Scientist: The target is a bacterial 8-oxo-dGTP diphosphatase: MKKTVQVVGAVIENEHGEILCALRSNAMSLPNLWEFPGGKIEDGEKPEETLCREIHEELGCDIEVAQMVEDTTYDYGNIIVNLRTYLAKIVRGEPDAAEHAALVWIPRVSLKSLIWAPADIPAVEILSAERTETA

The starting binder is a nanobody: QVQLVETGGGSVQAGDSLTLSCAASERLFSFFLIGWYRQVPGKEREPVAALVISADITNYADSVEGRFTISRDNAKNTMYLRMSSLKPEDTAVYYCAALGPRPTGYGYIYWGQGTQVTVSS

This is the structural model for those sequences.
């Protein structure tokens, strides 16, 4: 039976309605694909705890976690990933690309123009179809 | 005004190779991302390959990985899509697009006019 990994991702939104997108580095599995930053849920953690810990570690900022966007299961062949994505906002600090190859703030209407990791795609579809704000 | 002009489209047989070119009216490094998209009639435009300029990283849609290669010539302000092992499913209008410099709070995409690629079985 294939191993299933429980993963969370943060859909971090700024005051302009843009979403923080992170480019996976060459050193990661599924390299060079865009993702919502996050990580594996560790034993004893709730999803929100994992998100706050992972975002602090990866981006150097603190977030407040809000409602879930999507719960996706994707079969990569040798491993199954369950990805839960949550809306979030930064409450302290600014994101730094310490672990990712790049970070970019993207308006919802443009999210589908990036090439995403497969598990992230269902959340991207929902976010890009939602009401958007423009200046 | 940013202009993108695609060339190199045409009709080929399955298994053939074809190289598309996208000439930009501005320097490529002034964009955040530049890439290739394609559209089959009746379907949404989908990304094919992209070059993230700041990171110098290429990425590819799963359906073309290993068959298509994106590259650039900065001196000519030109991006290329080398397509090999073409399949009938690759038949589409191919667009070059660039995600330009972001005004505060906004991003926007510049599109070319498109070039037809037809792959016969």
């Amino acid at each position: 039976m294939k191993k299933t990994v429980q993963v969370v991702g943060a859909v971090i939104e700024n005051e302009h309605g843009e979403i923080l997108c992170a480019l996976r580095s060459n050193a990661m599995s599924l390299p060079n694909l865009w993702e919502f930053p996050g990580g594996k849920i560790e034993d004893g953690e709730k999803p929100e705890e994992t998100l706050c810990r992972e975002i602090h570690e990866e981006l150097g900022c603190d977030i407040e976690v809000a409602q879930m966007v999507e719960d996706t299961t994707y079969d990569y062949g040798n491993i199954i990933v369950n990805l839960r994505t949550y809306l979030a906002k930064i409450v302290r600090g600014e994101p730094d690309a310490a672990e990712h190859a790049a970070l970019v703030w993207i308006p919802r209407v443009s999210l589908k123009s990036l090439i995403w990791a497969p598990a992230d795609i269902p959340a991207v579809e929902i976010l890009s179809a939602e009401r958007t704000e423009t200046a | 005004q940013v202009q993108l002009v695609e060339t190199g489209g045409g009709s080929v047989q399955a298994g053939d190779s074809l190289t598309l070119s996208c000439a930009a009216s501005e320097r490529l490094f002034s964009f955040f991302l530049i890439g290739w998209y394609r559209q089959v009639p009746g379907k949404e435009r989908e990304p094919v390959a992209a070059l993230v300029i700041s990171a110098d990283i290429t990425n590819y849609a799963d359906s073309v990985e290993g068959r298509f290669t994106i590259s650039r010539d900065n001196a000519k302000n030109t991006m290329y899509l080398r397509m090999s092992s073409l399949k009938p499913e690759d038949t589409a209008v191919y667009y070059c697009a660039a995600l330009g410099p972001r005004p505060t709070g906004y991003g926007y995409i510049y599109w070319g006019q498109g070039t037809q690629v037809t792959v016969s079985s």

How does it sit, numbering each chain sequentially rather than by an antibody scheme?

Colleague: All structures and outcomes here come from computation, not measurement. The binder's F32 in CDR1 rests against target W34 and V104. In CDR2, V52, I57 and N59 cover target L23, N32, W34 and I115. Framework Y37 hydrogen-bonds to target S113, E44 forms a salt bridge with target K112, and P47 meets target I115. In CDR3, L99, Y106 and I109 contact target I106, E18 and S110, respectively.

Scientist: With that as the parent, what does F32S+A55Y do?

Colleague: It ranks about the same, so the parent stays. Serine gives up the packing against target W34 and V104, while tyrosine reaches target A97, A102 and L103, and neighbouring CDR2 contacts rearrange. The gains may offset the losses.

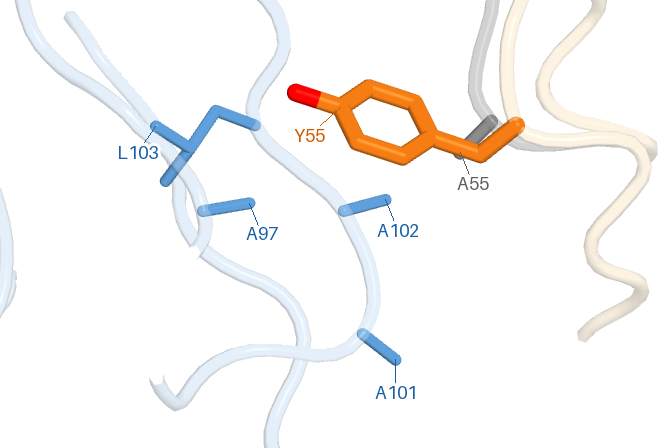
A55Y near target A97, A102 and L103, with the old binder laid onto the new pose (old side chain gray, new orange, target blue). Dashes in these pictures mark polar contacts in a single prediction; a bond that most other predictions lack is treated as absent in the text.

Scientist: And A50F+T58Y?

Colleague: This mutant ranks far lower. The original residues only graze target I115 and N32, and with both aromatics the model cannot place the binder reliably. Crowding is possible, from either mutation.

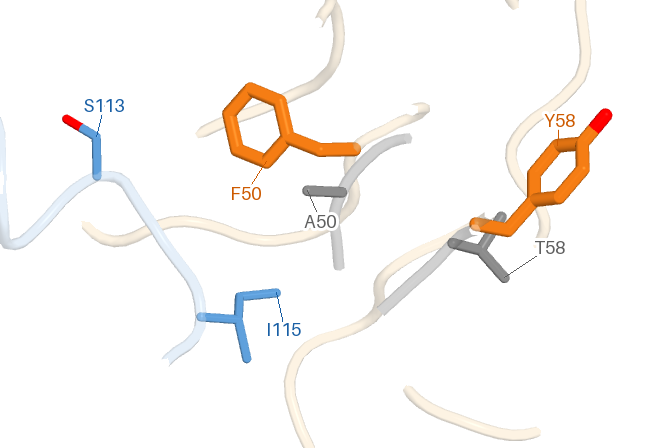
A50F+T58Y with target S113 and I115.

Scientist: What about A55W+G105T?

Colleague: It is predicted to bind much worse. Binder A55 lightly touches target A101 and A102, and G105 brushes target E18; the mutant has no dependable pose. Tyrosine fits at 55 alongside F32S, so bulk alone is a doubtful explanation. Losing glycine's flexibility may matter.

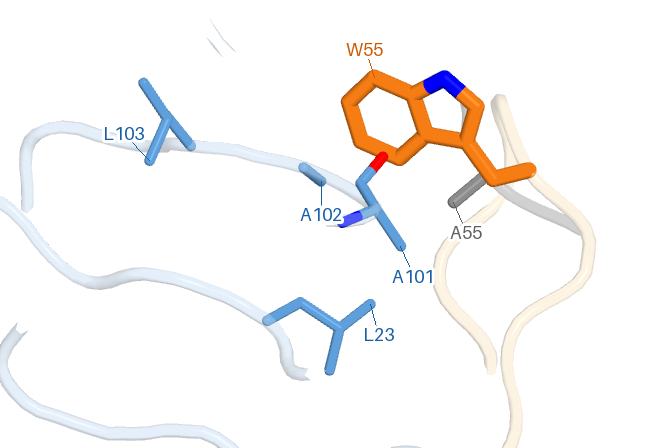
A55W laid onto the parent's pose, near target L23, A101 and A102.

Scientist: How does A55P+R102Y fare?

Colleague: It is far less likely to bind, by the model. Binder R102 has no stable target contact to lose, and the mutant's placement is uncertain. Proline might distort CDR2 beside target A101, but the contacts cannot settle that.

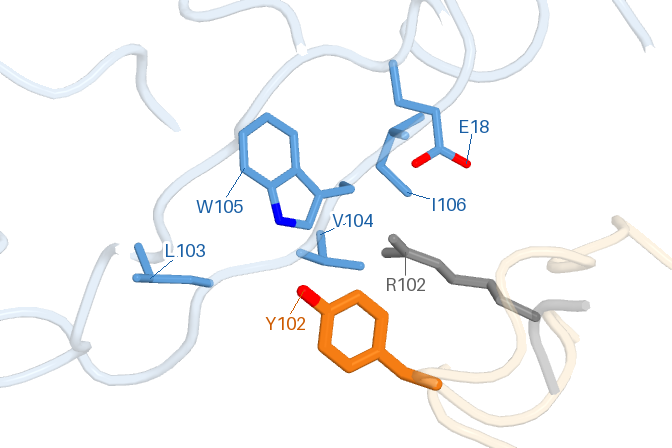
R102Y laid onto the parent's pose, with target E18, V104 and W105.

Scientist: And V52K+G105A?

Colleague: The modelled interface deteriorates sharply, leaving no trustworthy pose. Binder V52 lies against target L23 and W34, a greasy patch where burying lysine's charge would probably be costly. The binder also loses G105 again, so either mutation could be responsible.

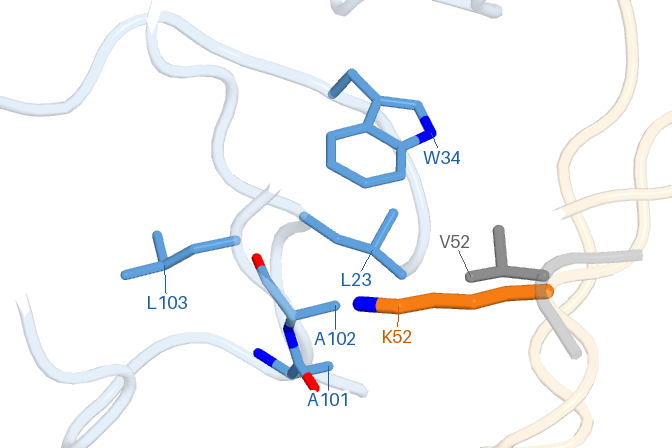
V52K laid onto the parent's pose, beside target L23 and W34.

Scientist: What happens with Y106L+G107S?

Colleague: The modelled interface improves greatly, and this becomes the parent. Where Y106 offers a backbone hydrogen bond to target E18, leucine packs against target H16 and E18. Position 107 goes from glancing contact to hydrogen bonds, through its backbone to target E18 and through its hydroxyl to the backbone of target W105. Together they plausibly anchor CDR3, though their shares are unknown.

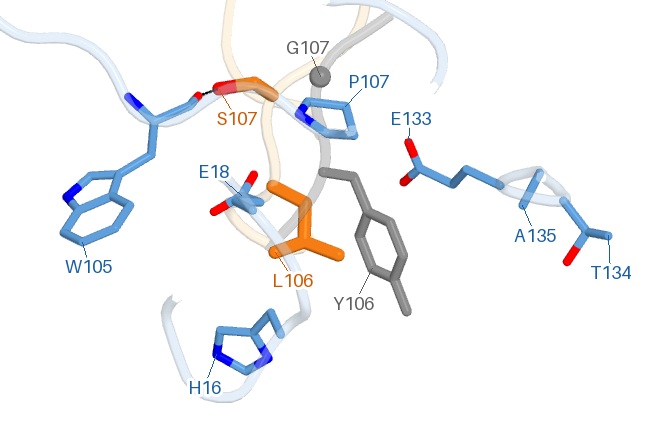
Y106L+G107S with target H16, E18, W105 and P107.

Scientist: On that parent, what does A55S+I57T do?

Colleague: It ranks much lower. Binder I57 spans target L23 and N32, whereas threonine keeps only L23. Serine 55 remains marginal, and binder F32 loses its packing against target V104. The more polar pair seems to loosen this patch.

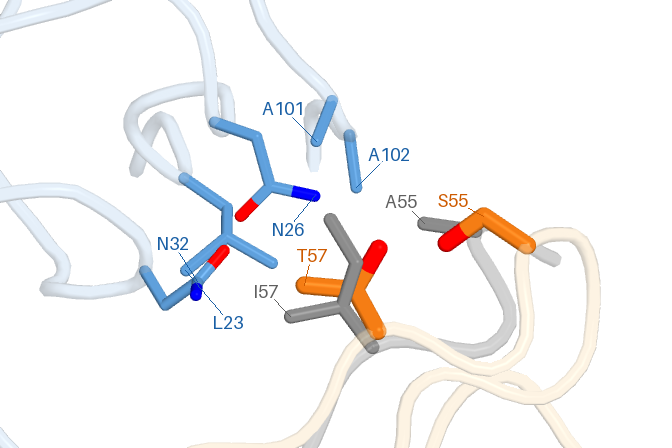
A55S+I57T with target L23, N32 and A101.

Scientist: And S54D alone?

Colleague: Predicted binding is worse. Serine skims target A102, while aspartate makes no lasting contact. An unpartnered charge near the interface may be unfavorable, but so small a contact change explains little.

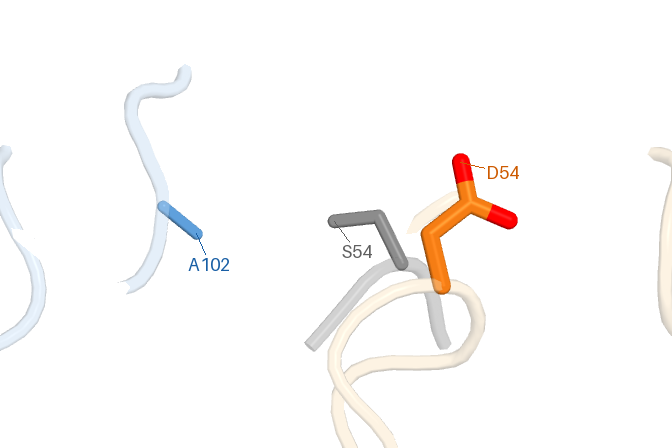
S54D with target A102.

Scientist: What about I57R?

Colleague: By the model, binding becomes much less likely. Isoleucine's fit against target L23 and N32 gives way to an unresolved pose. This single mutation suggests that the site prefers a compact hydrophobic side chain, consistent with the threonine mutant.

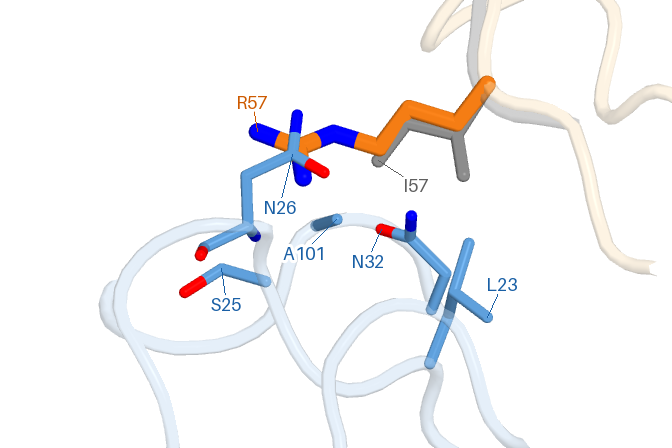
I57R laid onto the parent's pose, near target L23, N26 and N32.

Scientist: How does I109F do?

Colleague: It is predicted to bind better and becomes the parent. Isoleucine packs against target S110; phenylalanine extends along that helix to S113 as well, probably because a broad ring covers small side chains well. Elsewhere, binder F32 gains packing with target A102, while binder N59 loses its packing with target N32.

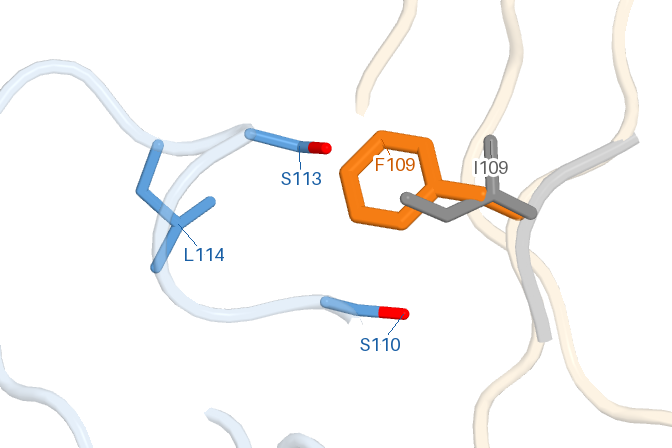
I109F with target S110, S113 and L114.

Scientist: And F109S?

Colleague: The modelled interface deteriorates badly. Serine hydrogen-bonds to target S110, but the ring's packing against S110 and S113 disappears, as does that of binder F32 against target A102. The bond apparently cannot replace the covered surface.

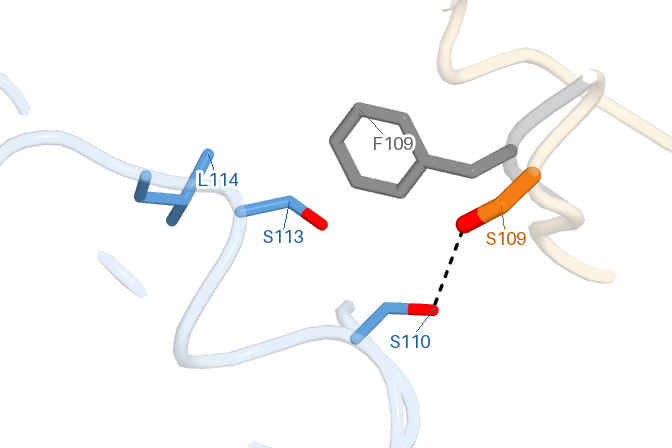
F109S with target S110, S113 and L114.

Scientist: What does L33D+S107T do?

Colleague: It ranks far below the parent, with no reliable placement. Binder L33 borders target W34 and L114, nonpolar surroundings that probably suit aspartate poorly. Threonine's extra methyl could also disturb the bonds from S107 to target E18 and W105. The pair leaves the cause open.

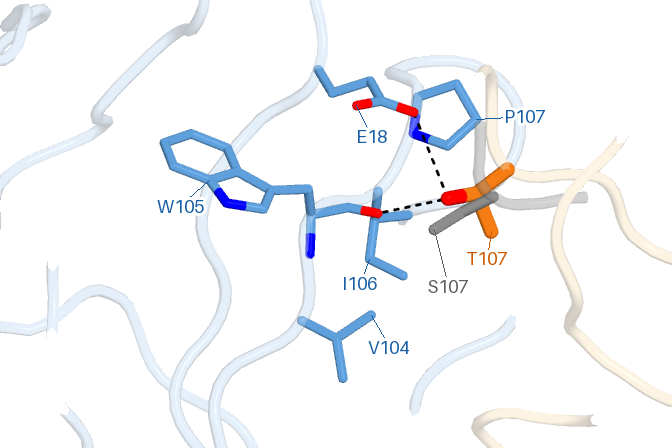
S107T with target E18, W105 and P107.

Scientist: What about F109H?

Colleague: Much weaker binding is predicted. Histidine still packs against target S110 and adds a hydrogen bond there, but no longer covers S113, and binder F32 again loses its packing with target A102. Taken with isoleucine and serine, this suggests that both size and nonpolar character matter at 109.

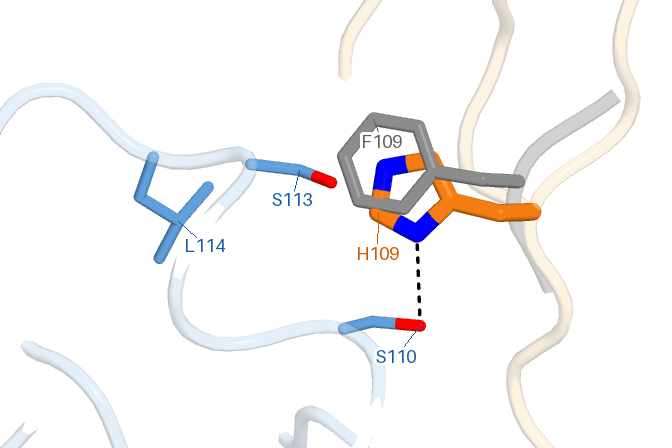
F109H with target S110, S113 and L114.

Scientist: And P101A+Y108K?

Colleague: This mutant ranks higher and becomes the parent. Alanine just reaches target V104, where proline has no steady contact, and position 108 engages the target neither before nor after. Nearby, new hydrogen bonds link the backbone of binder P103 to target W105, and that of binder L106 to target E18. CDR3 may settle differently, through either mutation or both.

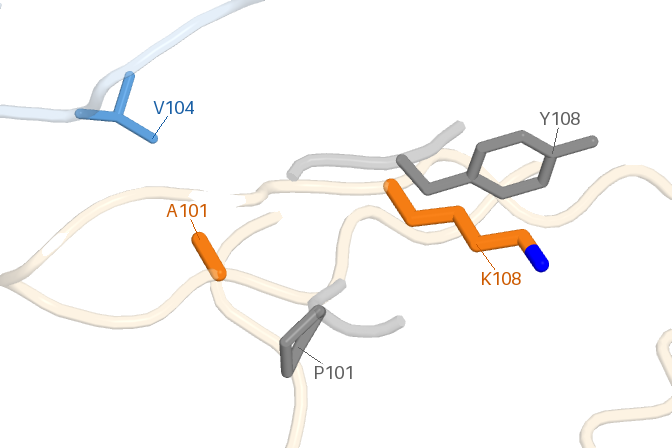
P101A+Y108K with target V104.

Scientist: How does R102F+T104S fare?

Colleague: Its rank is essentially unchanged, so the parent stays. Before and after, position 102 only brushes target W105, and 104 skims target N14, H16 and W105. Both side chains appear peripheral.

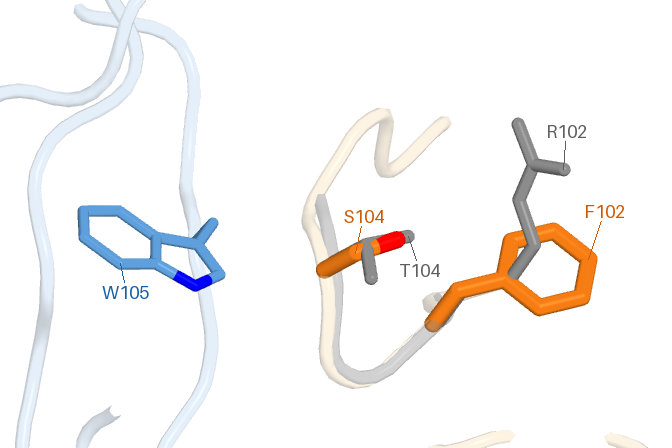
R102F+T104S with target W105.

Scientist: Which design is best overall?

Colleague: The one carrying P101A+Y106L+G107S+Y108K+I109F, which ranks far above the start and has a confidently predicted interface: QVQLVETGGGSVQAGDSLTLSCAASERLFSFFLIGWYRQVPGKEREPVAALVISADITNYADSVEGRFTISRDNAKNTMYLRMSSLKPEDTAVYYCAALGARPTGLSKFYWGQGTQVTVSS

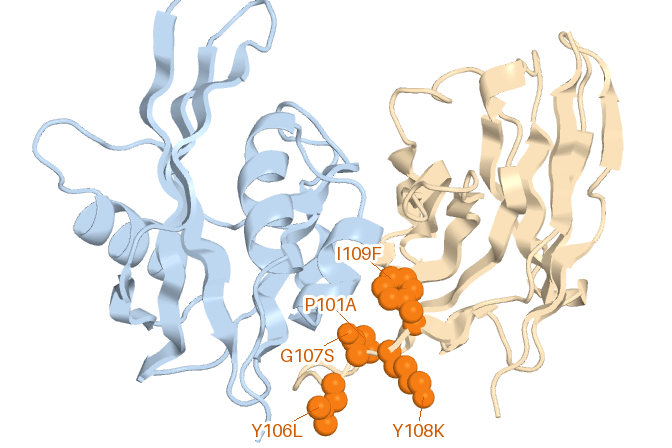
The final complex, with the target pale blue, the binder pale orange and side chains that differ from the start as orange spheres.

Scientist: So what does this target want from a binder?

Colleague: The predictions favor nonpolar packing alongside a hydrogen-bonded CDR3. In that loop, they prefer phenylalanine at 109 over target S110 and S113, and leucine 106 paired with serine 107 against target H16, E18 and W105. The binder's A101 and K108, as a pair, seem to help indirectly.

Hydrophobic binder residues at 32, 52 and 57 cover the patch around target L23, W34 and V104. Binder Y37, E44, P47, N59 and L99 supply further packing, hydrogen bonds and the salt bridge to target K112, though alternatives there are untested.

The predictions disfavor polar replacements at binder 109, arginine at 57 and aspartate at 54. Charge at 33 or 52, aromatics at 50 and 58, and replacing A55 or G105 also warrant caution, but that evidence comes only from paired mutations.